A binder for this site on a helix-turn-helix domain from Pseudomonadota had to meet a chemically mixed surface. The target's nonpolar Leu9, Leu57, Val64 and Leu79 lay among basic Lys8, Lys54 and Arg63, acidic Glu76 and Asp78, and polar Gln5 and His58. The problem was to cover the greasy parts without burying polar groups unpaired.

Target sequence: MNTIQASKLFESLSSPIRLAIFQQLTAAGSTGMIAGDLAKQLNLAPNNVSFHLKSLLHSGLVRVVQEGRHMRYFAELDLMMALTHFLTQNCCSQTGESCQ

Starting nanobody: QVQLQESGGGLVQPGGSLRLSCAASGSIDDLLTMGWYRQDPGKGRELVALIYKLGIEIYAGSVKGRFTISRDNAKNTVYLEMSSLKPEDTAVYYCNARLLSSDYIEEEFWGQGTQVTVSS

A model of the two together, with the target as the first chain:
Amino acid sequence: MNTIQASKLFESLSSPIRLAIFQQLTAAGSTGMIAGDLAKQLNLAPNNVSFHLKSLLHSGLVRVVQEGRHMRYFAELDLMMALTHFLTQNCCSQTGESCQ
Amino acid sequence: QVQLQESGGGLVQPGGSLRLSCAASGSIDDLLTMGWYRQDPGKGRELVALIYKLGIEIYAGSVKGRFTISRDNAKNTVYLEMSSLKPEDTAVYYCNARLLSSDYIEEEFWGQGTQVTVSS
Repeated sequence: MNTIQASKLFESLSSPIRLAIFQQLTAAGSTGMIAGDLAKQLNLAPNNVSFHLKSLLHSGLVRVVQEGRHMRYFAELDLMMALTHFLTQNCCSQTGESCQ
Repeated sequence: QVQLQESGGGLVQPGGSLRLSCAASGSIDDLLTMGWYRQDPGKGRELVALIYKLGIEIYAGSVKGRFTISRDNAKNTVYLEMSSLKPEDTAVYYCNARLLSSDYIEEEFWGQGTQVTVSS
């Protein structure tokens, strides 16, 4: 991953709402969440959540699966881990301290 | 509708190299990822490598440093350069593409698979 690629992923997460949605989905793990539950959890209007989910889907940071009448959303953990590794790849190598 | 055409599999000795190709036909304007999975008999498919629309590359730990994924956007083709091949790399390799539809549904497409055999 290079600086330009990482910057575009950070741009997708630069909204407080999109960041909050993403954190809910990482916490949900393999269970995922539907948009209605995200809206309830975050105390947001459902159409506001749906708008931001579309942006996250285009970035690749969020995935979606159709589950009957509902869409279930998941964080793309491999891409998230690549982004966090990009940020931290050199910080622990020079001090021997844990990068937490 | 997307169709994936794989090529480049075969038999190779340990330490050898192969290049897999996967050409996508149809509309890929909404492409999220292309990449490679592999499957041993009696096991599930495991990720080998993905390339995102932005060009971000993700590798399984077992192939990192030995395999390289790349994409030619003009040809809608993804490549897997495999080097330092080991017997444990023996599998059927499947091309995969994920797209985001206009209705915001993820669509997933698979190639037919190509056999890679690493044996002395």

Structures and outcomes were computed rather than measured, so each comparison reflects only how a model rated the predicted interface. Nanobody numbering runs sequentially along the chain. Each trial mutated the best design so far, called the parent sequence.

At the start, the binder's CDR2 loop lay against the target's N-terminal helix and the stretch from Glu76 to Leu79. CDR3 covered the target's Lys54, Leu57 and His58 and the strand carrying Arg63 and Val64.

## Trial 1: Position 55

Mutating glycine 55 to proline in CDR2 scored far below the parent sequence. The glycine had only grazed the target's Gln5, yet the variant could not be placed reliably. Proline restricts the backbone and lacks an amide hydrogen, so it may have distorted the loop.

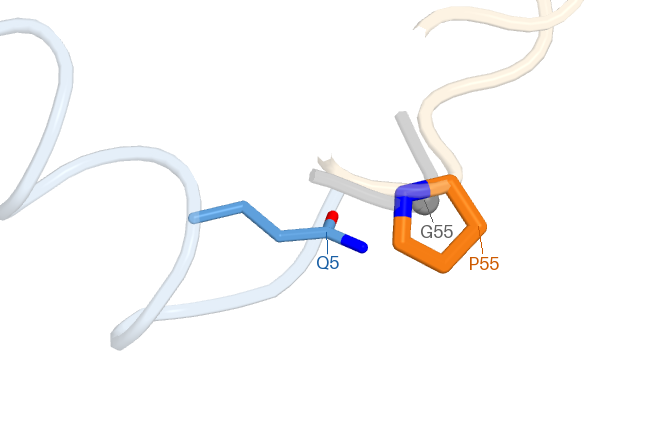
Glycine 55 to proline near the target's Gln5, with the old side chain gray, the new one orange and target residues blue. Only one of the repeated predictions is pictured each time, with dashes for its possible hydrogen bonds; only those that persist from model to model count as bonds in the text.

## Trial 2: Position 98

With arginine 98 changed to glutamate in CDR3, the design scored far below the parent sequence. The arginine had rested against the target's Arg63 despite their like charges, but reversing the charge left no dependable pose. One possible reason is that the site also held acidic Glu76, which could repel a glutamate.

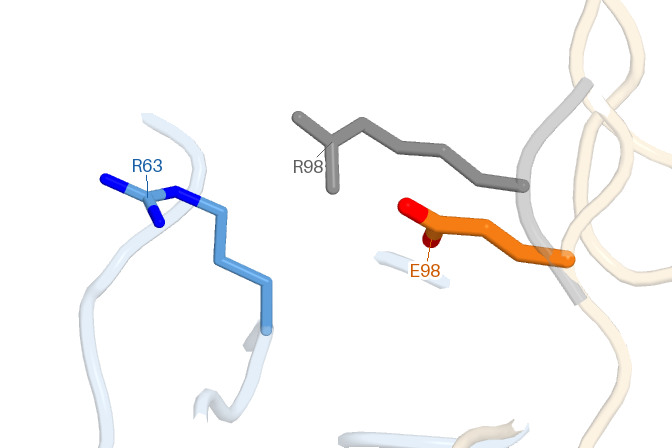
Arginine 98 to glutamate beside the target's Arg63.

## Trial 3: Position 56

Isoleucine 56 to valine in CDR2 scored above the parent sequence and was carried forward. The isoleucine had touched the target's Met1, Gln5, Leu9 and Leu79. Valine, one carbon smaller, gave up Leu9, which the binder's Leu54 then reached. The trim probably let the loop settle more comfortably against the helix.

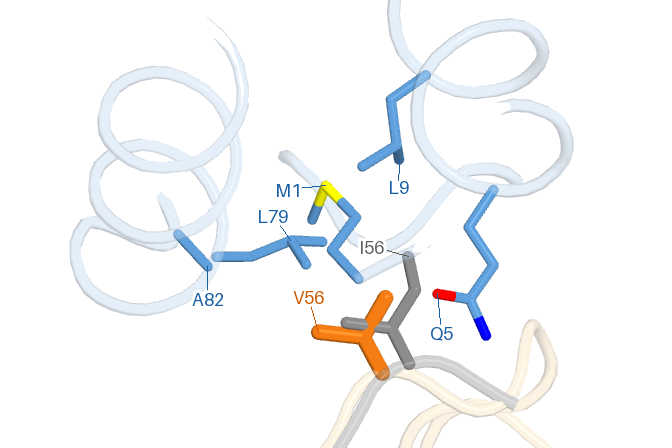
Isoleucine 56 to valine among the target's Met1, Gln5, Leu9, Leu79 and Ala82.

## Trial 4: Positions 32 and 99

Leucine 32 to histidine in CDR1, with leucine 99 to isoleucine in CDR3, scored below the parent sequence. Leu32 had brushed the target's Leu57 and His58, whereas histidine hydrogen-bonded to the Leu57 backbone. Neither residue at 99 made steady contact. The binder's Arg98 gained a salt bridge to the target's Glu76, but its Leu100 came off His58, a loss that may have outweighed the polar gains.

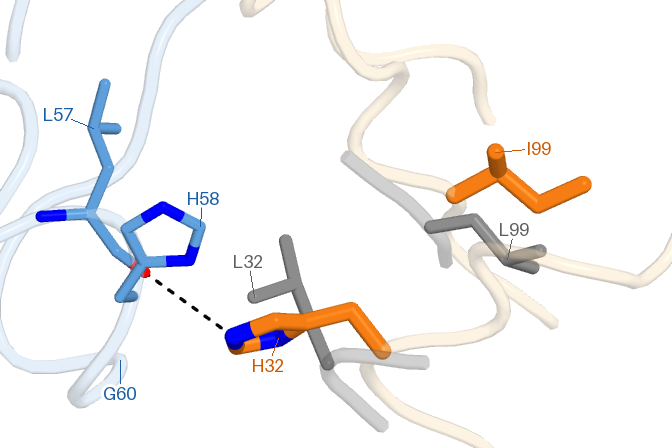
Leucine 32 to histidine and leucine 99 to isoleucine, with the target's Leu57, His58 and Gly60.

## Trial 5: Positions 52 and 100

Combining tyrosine 52 to glutamate in CDR2 with leucine 100 to valine in CDR3 scored far below the parent sequence. Tyr52 had hydrogen-bonded to the target's Glu76 and lain against Leu79, while Leu100 had covered Leu57 and His58. No reliable pose emerged. An acid facing Glu76 or a shorter reach toward Leu57 could each have been responsible.

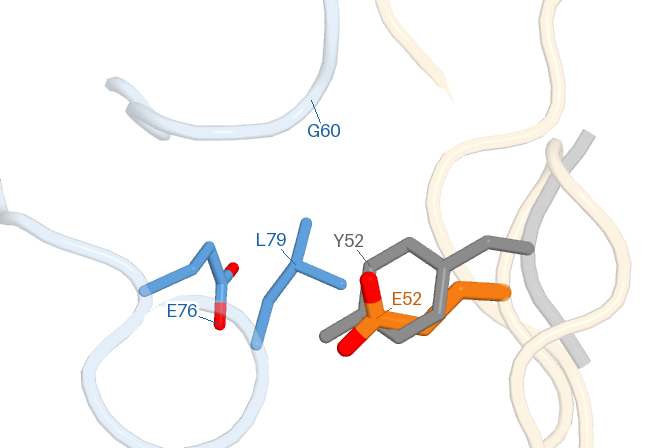
Tyrosine 52 to glutamate near the target's Gly60, Glu76 and Leu79.

## Trial 6: Positions 55 and 106

A variant with glycine 55 to serine and, in CDR3, glutamate 106 to aspartate scored far below the parent sequence. Ser55 made a backbone hydrogen bond to the target's Gln5. The shorter Asp106 still touched the target's Val64, but lost glutamate's contact with Arg63 and its hydrogen bond to the Val64 backbone. Lost reach was a plausible cause, though the serine may have contributed.

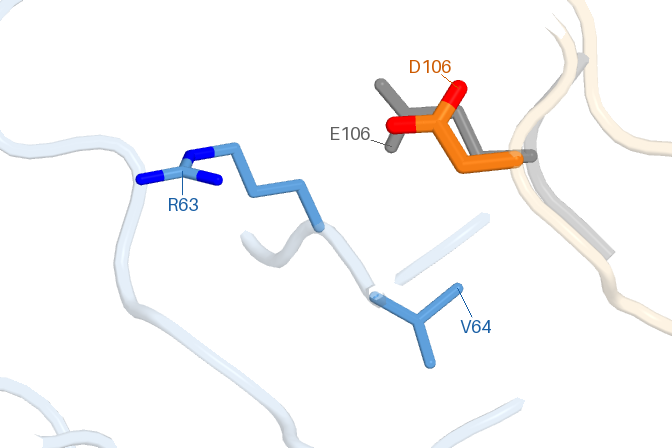
Glutamate 106 to aspartate beside the target's Arg63 and Val64.

## Trial 7: Position 32

On its own, leucine 32 to histidine scored below the parent sequence. This time the histidine bonded to the backbone of the target's His58, while the binder's Glu106 lost its hydrogen bond to Val64. In both histidine variants a CDR3 contact disappeared, suggesting that the polar ring was accommodated at that loop's expense.

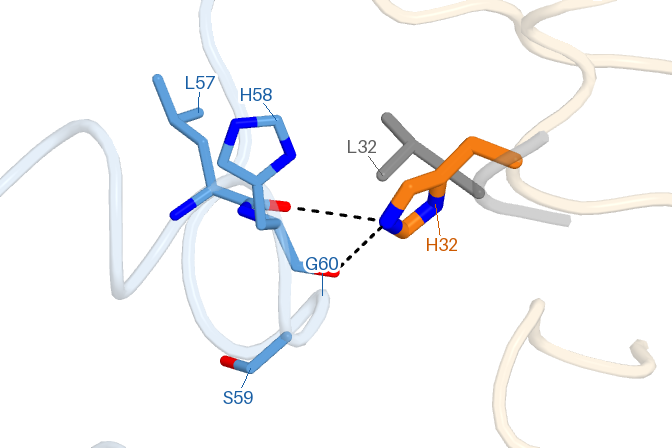
Leucine 32 to histidine near the target's Leu57, His58, Ser59 and Gly60.

## Trial 8: Positions 30 and 106

Aspartate 30 to glutamate in CDR1, together with glutamate 106 to methionine, scored above the parent sequence, and both were kept. Asp30 had made no steady contact, but the longer glutamate reached the target's His58 with a hydrogen bond. Met106 gave up the bond to the target's Val64 backbone while still lying along Arg63 and Val64, presumably without the cost of desolvating a charge. Either mutation could have supplied the gain.

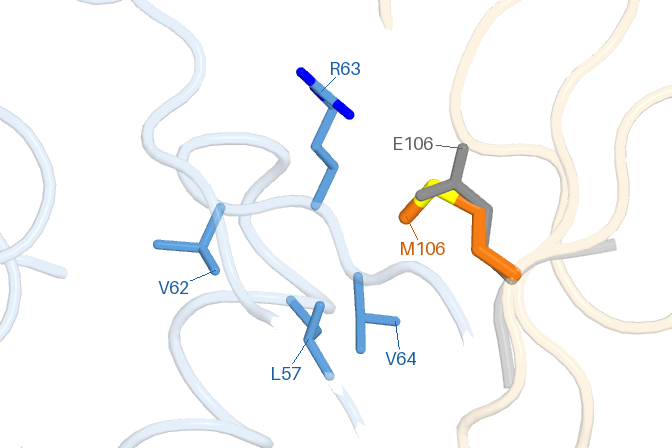
Glutamate 106 to methionine against the target's Leu57, Val62, Arg63 and Val64.

## Trial 9: Position 30

Changing glutamate 30 to glycine scored below the parent sequence. The hydrogen bond to the target's His58 vanished and nothing replaced it. This supported a useful role for the glutamate, although glycine may also have loosened CDR1.

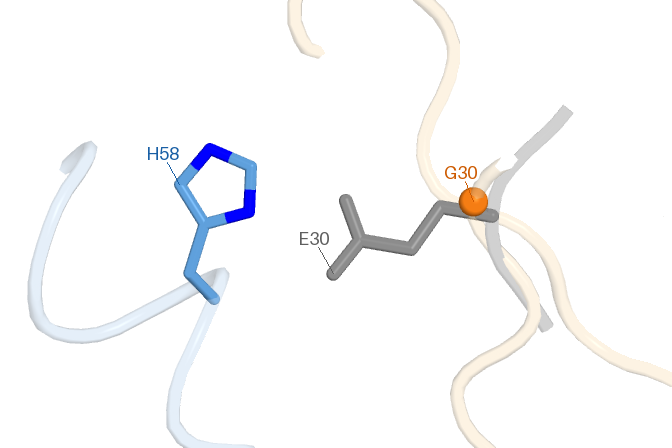
Glutamate 30 to glycine beside the target's His58.

## Trial 10: Positions 54 and 55

Leucine 54 to phenylalanine and glycine 55 to phenylalanine together scored below the parent sequence. Both CDR2 positions retained backbone hydrogen bonds to the target's Gln5. Phe54 also kept leucine's contacts with Lys8 and Leu9 and added Ser59. The contacts did not explain the decline.

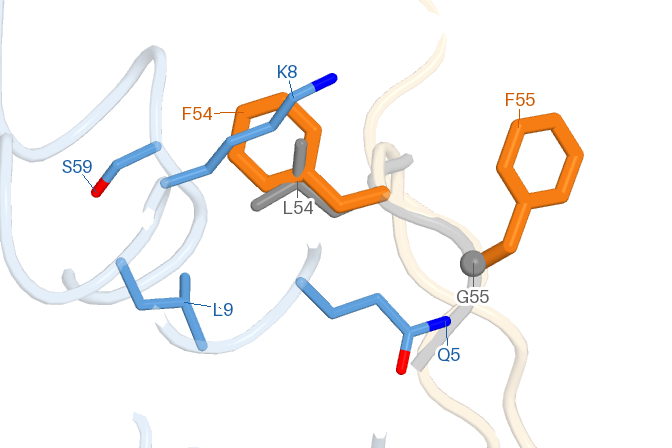
Leucine 54 and glycine 55, each to phenylalanine, with the target's Gln5, Lys8, Leu9 and Ser59.

## Trial 11: Positions 33 and 53

The pairing of threonine 33 to valine in CDR1 and lysine 53 to serine in CDR2 scored below the parent sequence. Position 33 had no steady target contact in either form. Lys53 had hydrogen-bonded to the backbone of the target's His58, which serine was apparently too short to reach. That was the visible loss, though an effect of valine on the loop remained possible.

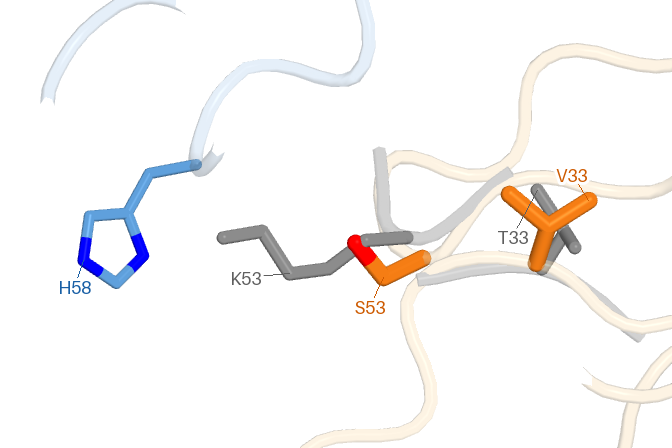
Lysine 53 to serine and threonine 33 to valine, with the target's His58.

## Trial 12: Positions 56 and 104

When valine 56 to leucine accompanied tyrosine 104 to aspartate in CDR3, the design scored far below the parent sequence. Val56 had fitted against the target's Met1, Gln5 and Leu79. Tyr104 had spread over Lys54, Leu57 and His58, hydrogen-bonding to the last. The variant had no trustworthy pose, perhaps because a small acid could not replace that ring, or because leucine crowded CDR2.

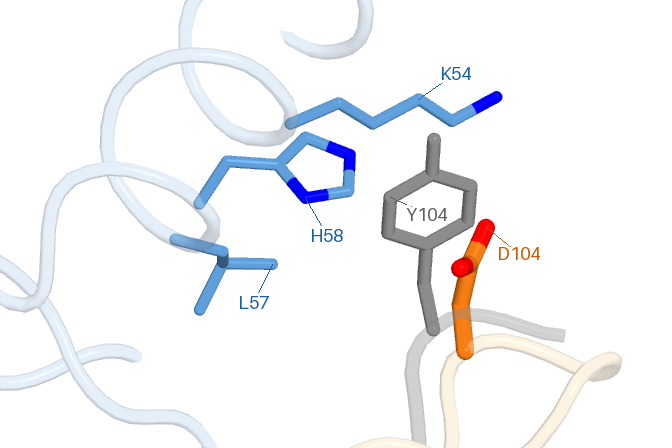
Tyrosine 104 to aspartate by the target's Lys54, Leu57 and His58, with the variant laid onto the parent's pose.

## Trial 13: Positions 104 and 106

Tyrosine 104 to glycine, with methionine 106 to glutamate, scored below the parent sequence. Glycine lost the ring's packing and hydrogen bond, only skimming the target's Leu57, Val64 and Met71. Glu106 stayed on the target's Arg63 and Val64 and recovered its hydrogen bond to the Val64 backbone. The missing ring was a likely cost, but the mutations were not separated.

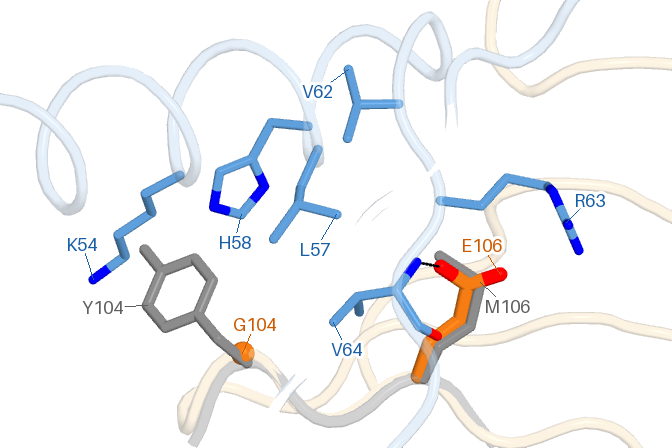
Methionine 106 to glutamate and tyrosine 104 to glycine, with the target's Lys54, Leu57, His58, Val62, Arg63 and Val64.

## Trial 14: Positions 32 and 107

Leucine 32 to isoleucine plus glutamate 107 to tyrosine in CDR3 scored above the parent sequence, and both were retained. Ile32 lightly touched the target's Gly60 as well as Leu57 and His58, and the binder's Tyr52 also settled against Gly60. Neither residue at 107 made steady contact. Isoleucine's branching may have tightened the local fit, though an indirect effect of Tyr107 was not excluded.

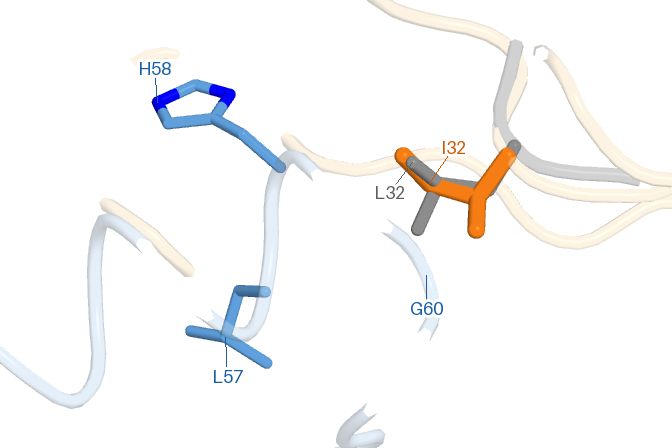
Leucine 32 to isoleucine near the target's Leu57, His58 and Gly60.

## Trial 15: Positions 32 and 55

Returning isoleucine 32 to leucine while mutating glycine 55 to glutamine scored below the parent sequence. The binder's residue 32 and Tyr52 both lost touch with the target's Gly60, while Gln55, like glycine, merely grazed Gln5. This fitted a benefit from isoleucine, but every variant replacing Gly55 had also declined.

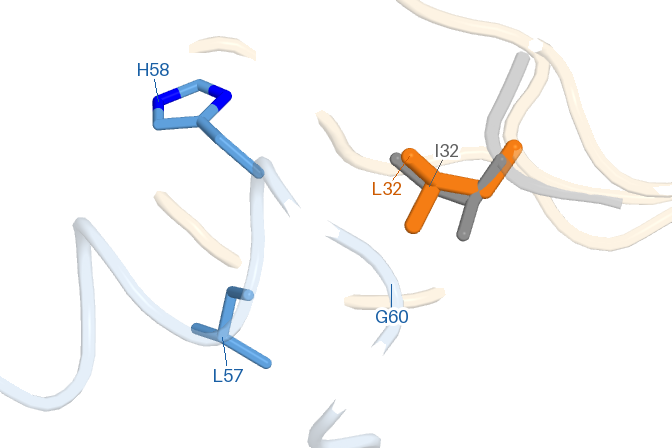
Isoleucine 32 to leucine near the target's Leu57, His58 and Gly60.

## Trial 16: Positions 58 and 100

Isoleucine 58 to phenylalanine in CDR2, with leucine 100 to tryptophan, scored far below the parent sequence. The binder's Ile58 had rested on the target's Asp78, and its Leu100 on Leu57 and His58. The variant could not be positioned with confidence. Either aromatic ring may have been too bulky.

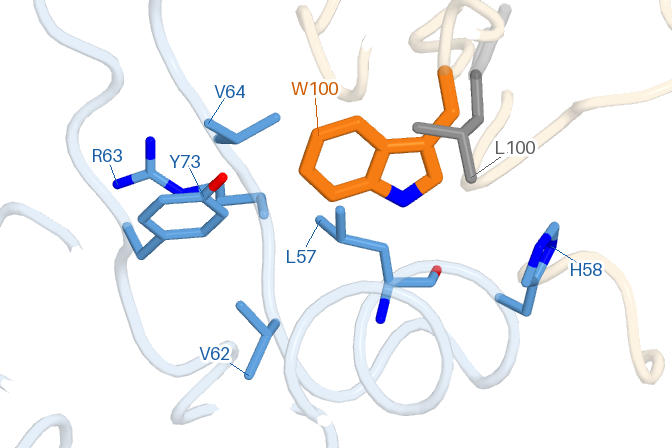
Leucine 100 to tryptophan near the target's Leu57, His58, Val62, Arg63, Val64 and Tyr73, with the variant laid onto the parent's pose.

## What the predictions favored

The best design came from trial 14 and carried Glu30, Ile32, Val56, Met106 and Tyr107. It scored far above the start, with a confidently predicted interface.

Final nanobody: QVQLQESGGGLVQPGGSLRLSCAASGSIDELITMGWYRQDPGKGRELVALIYKLGVEIYAGSVKGRFTISRDNAKNTVYLEMSSLKPEDTAVYYCNARLLSSDYIMYEFWGQGTQVTVSS

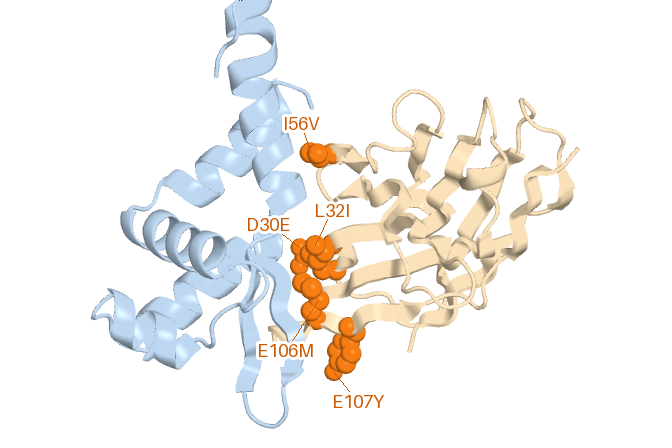
The final complex, with the target pale blue, the binder pale orange and side chains that differ from the start as orange spheres.

Around the target's Leu57 and His58, the predictions favored nonpolar cover from the binder's Leu100 and Tyr104, with Ile32 at the edge. Long polar side chains completed this patch, Glu30 bonding to the target's His58 and Lys53 to its backbone.

At the target's N-terminal helix, they favored compact aliphatic residues at binder positions 54 and 56, with glycine between them. The target's Glu76 took a hydrogen bond from Tyr52 and, in the final model, a salt bridge from Arg98. The binder's Ile58 lay against Asp78, and its long, flexible Met106 along Arg63 and Val64.

The clearest things to avoid, each tested alone, were proline at binder position 55, glutamate at 98, histidine at 32 and glycine at 30. Paired mutations argued less firmly against an acid at 52, shortening 53, 104 or 106, resizing 100, and adding bulk in CDR2. A new hydrogen bond did not by itself improve predicted binding, and the surrounding fit appeared to matter as much.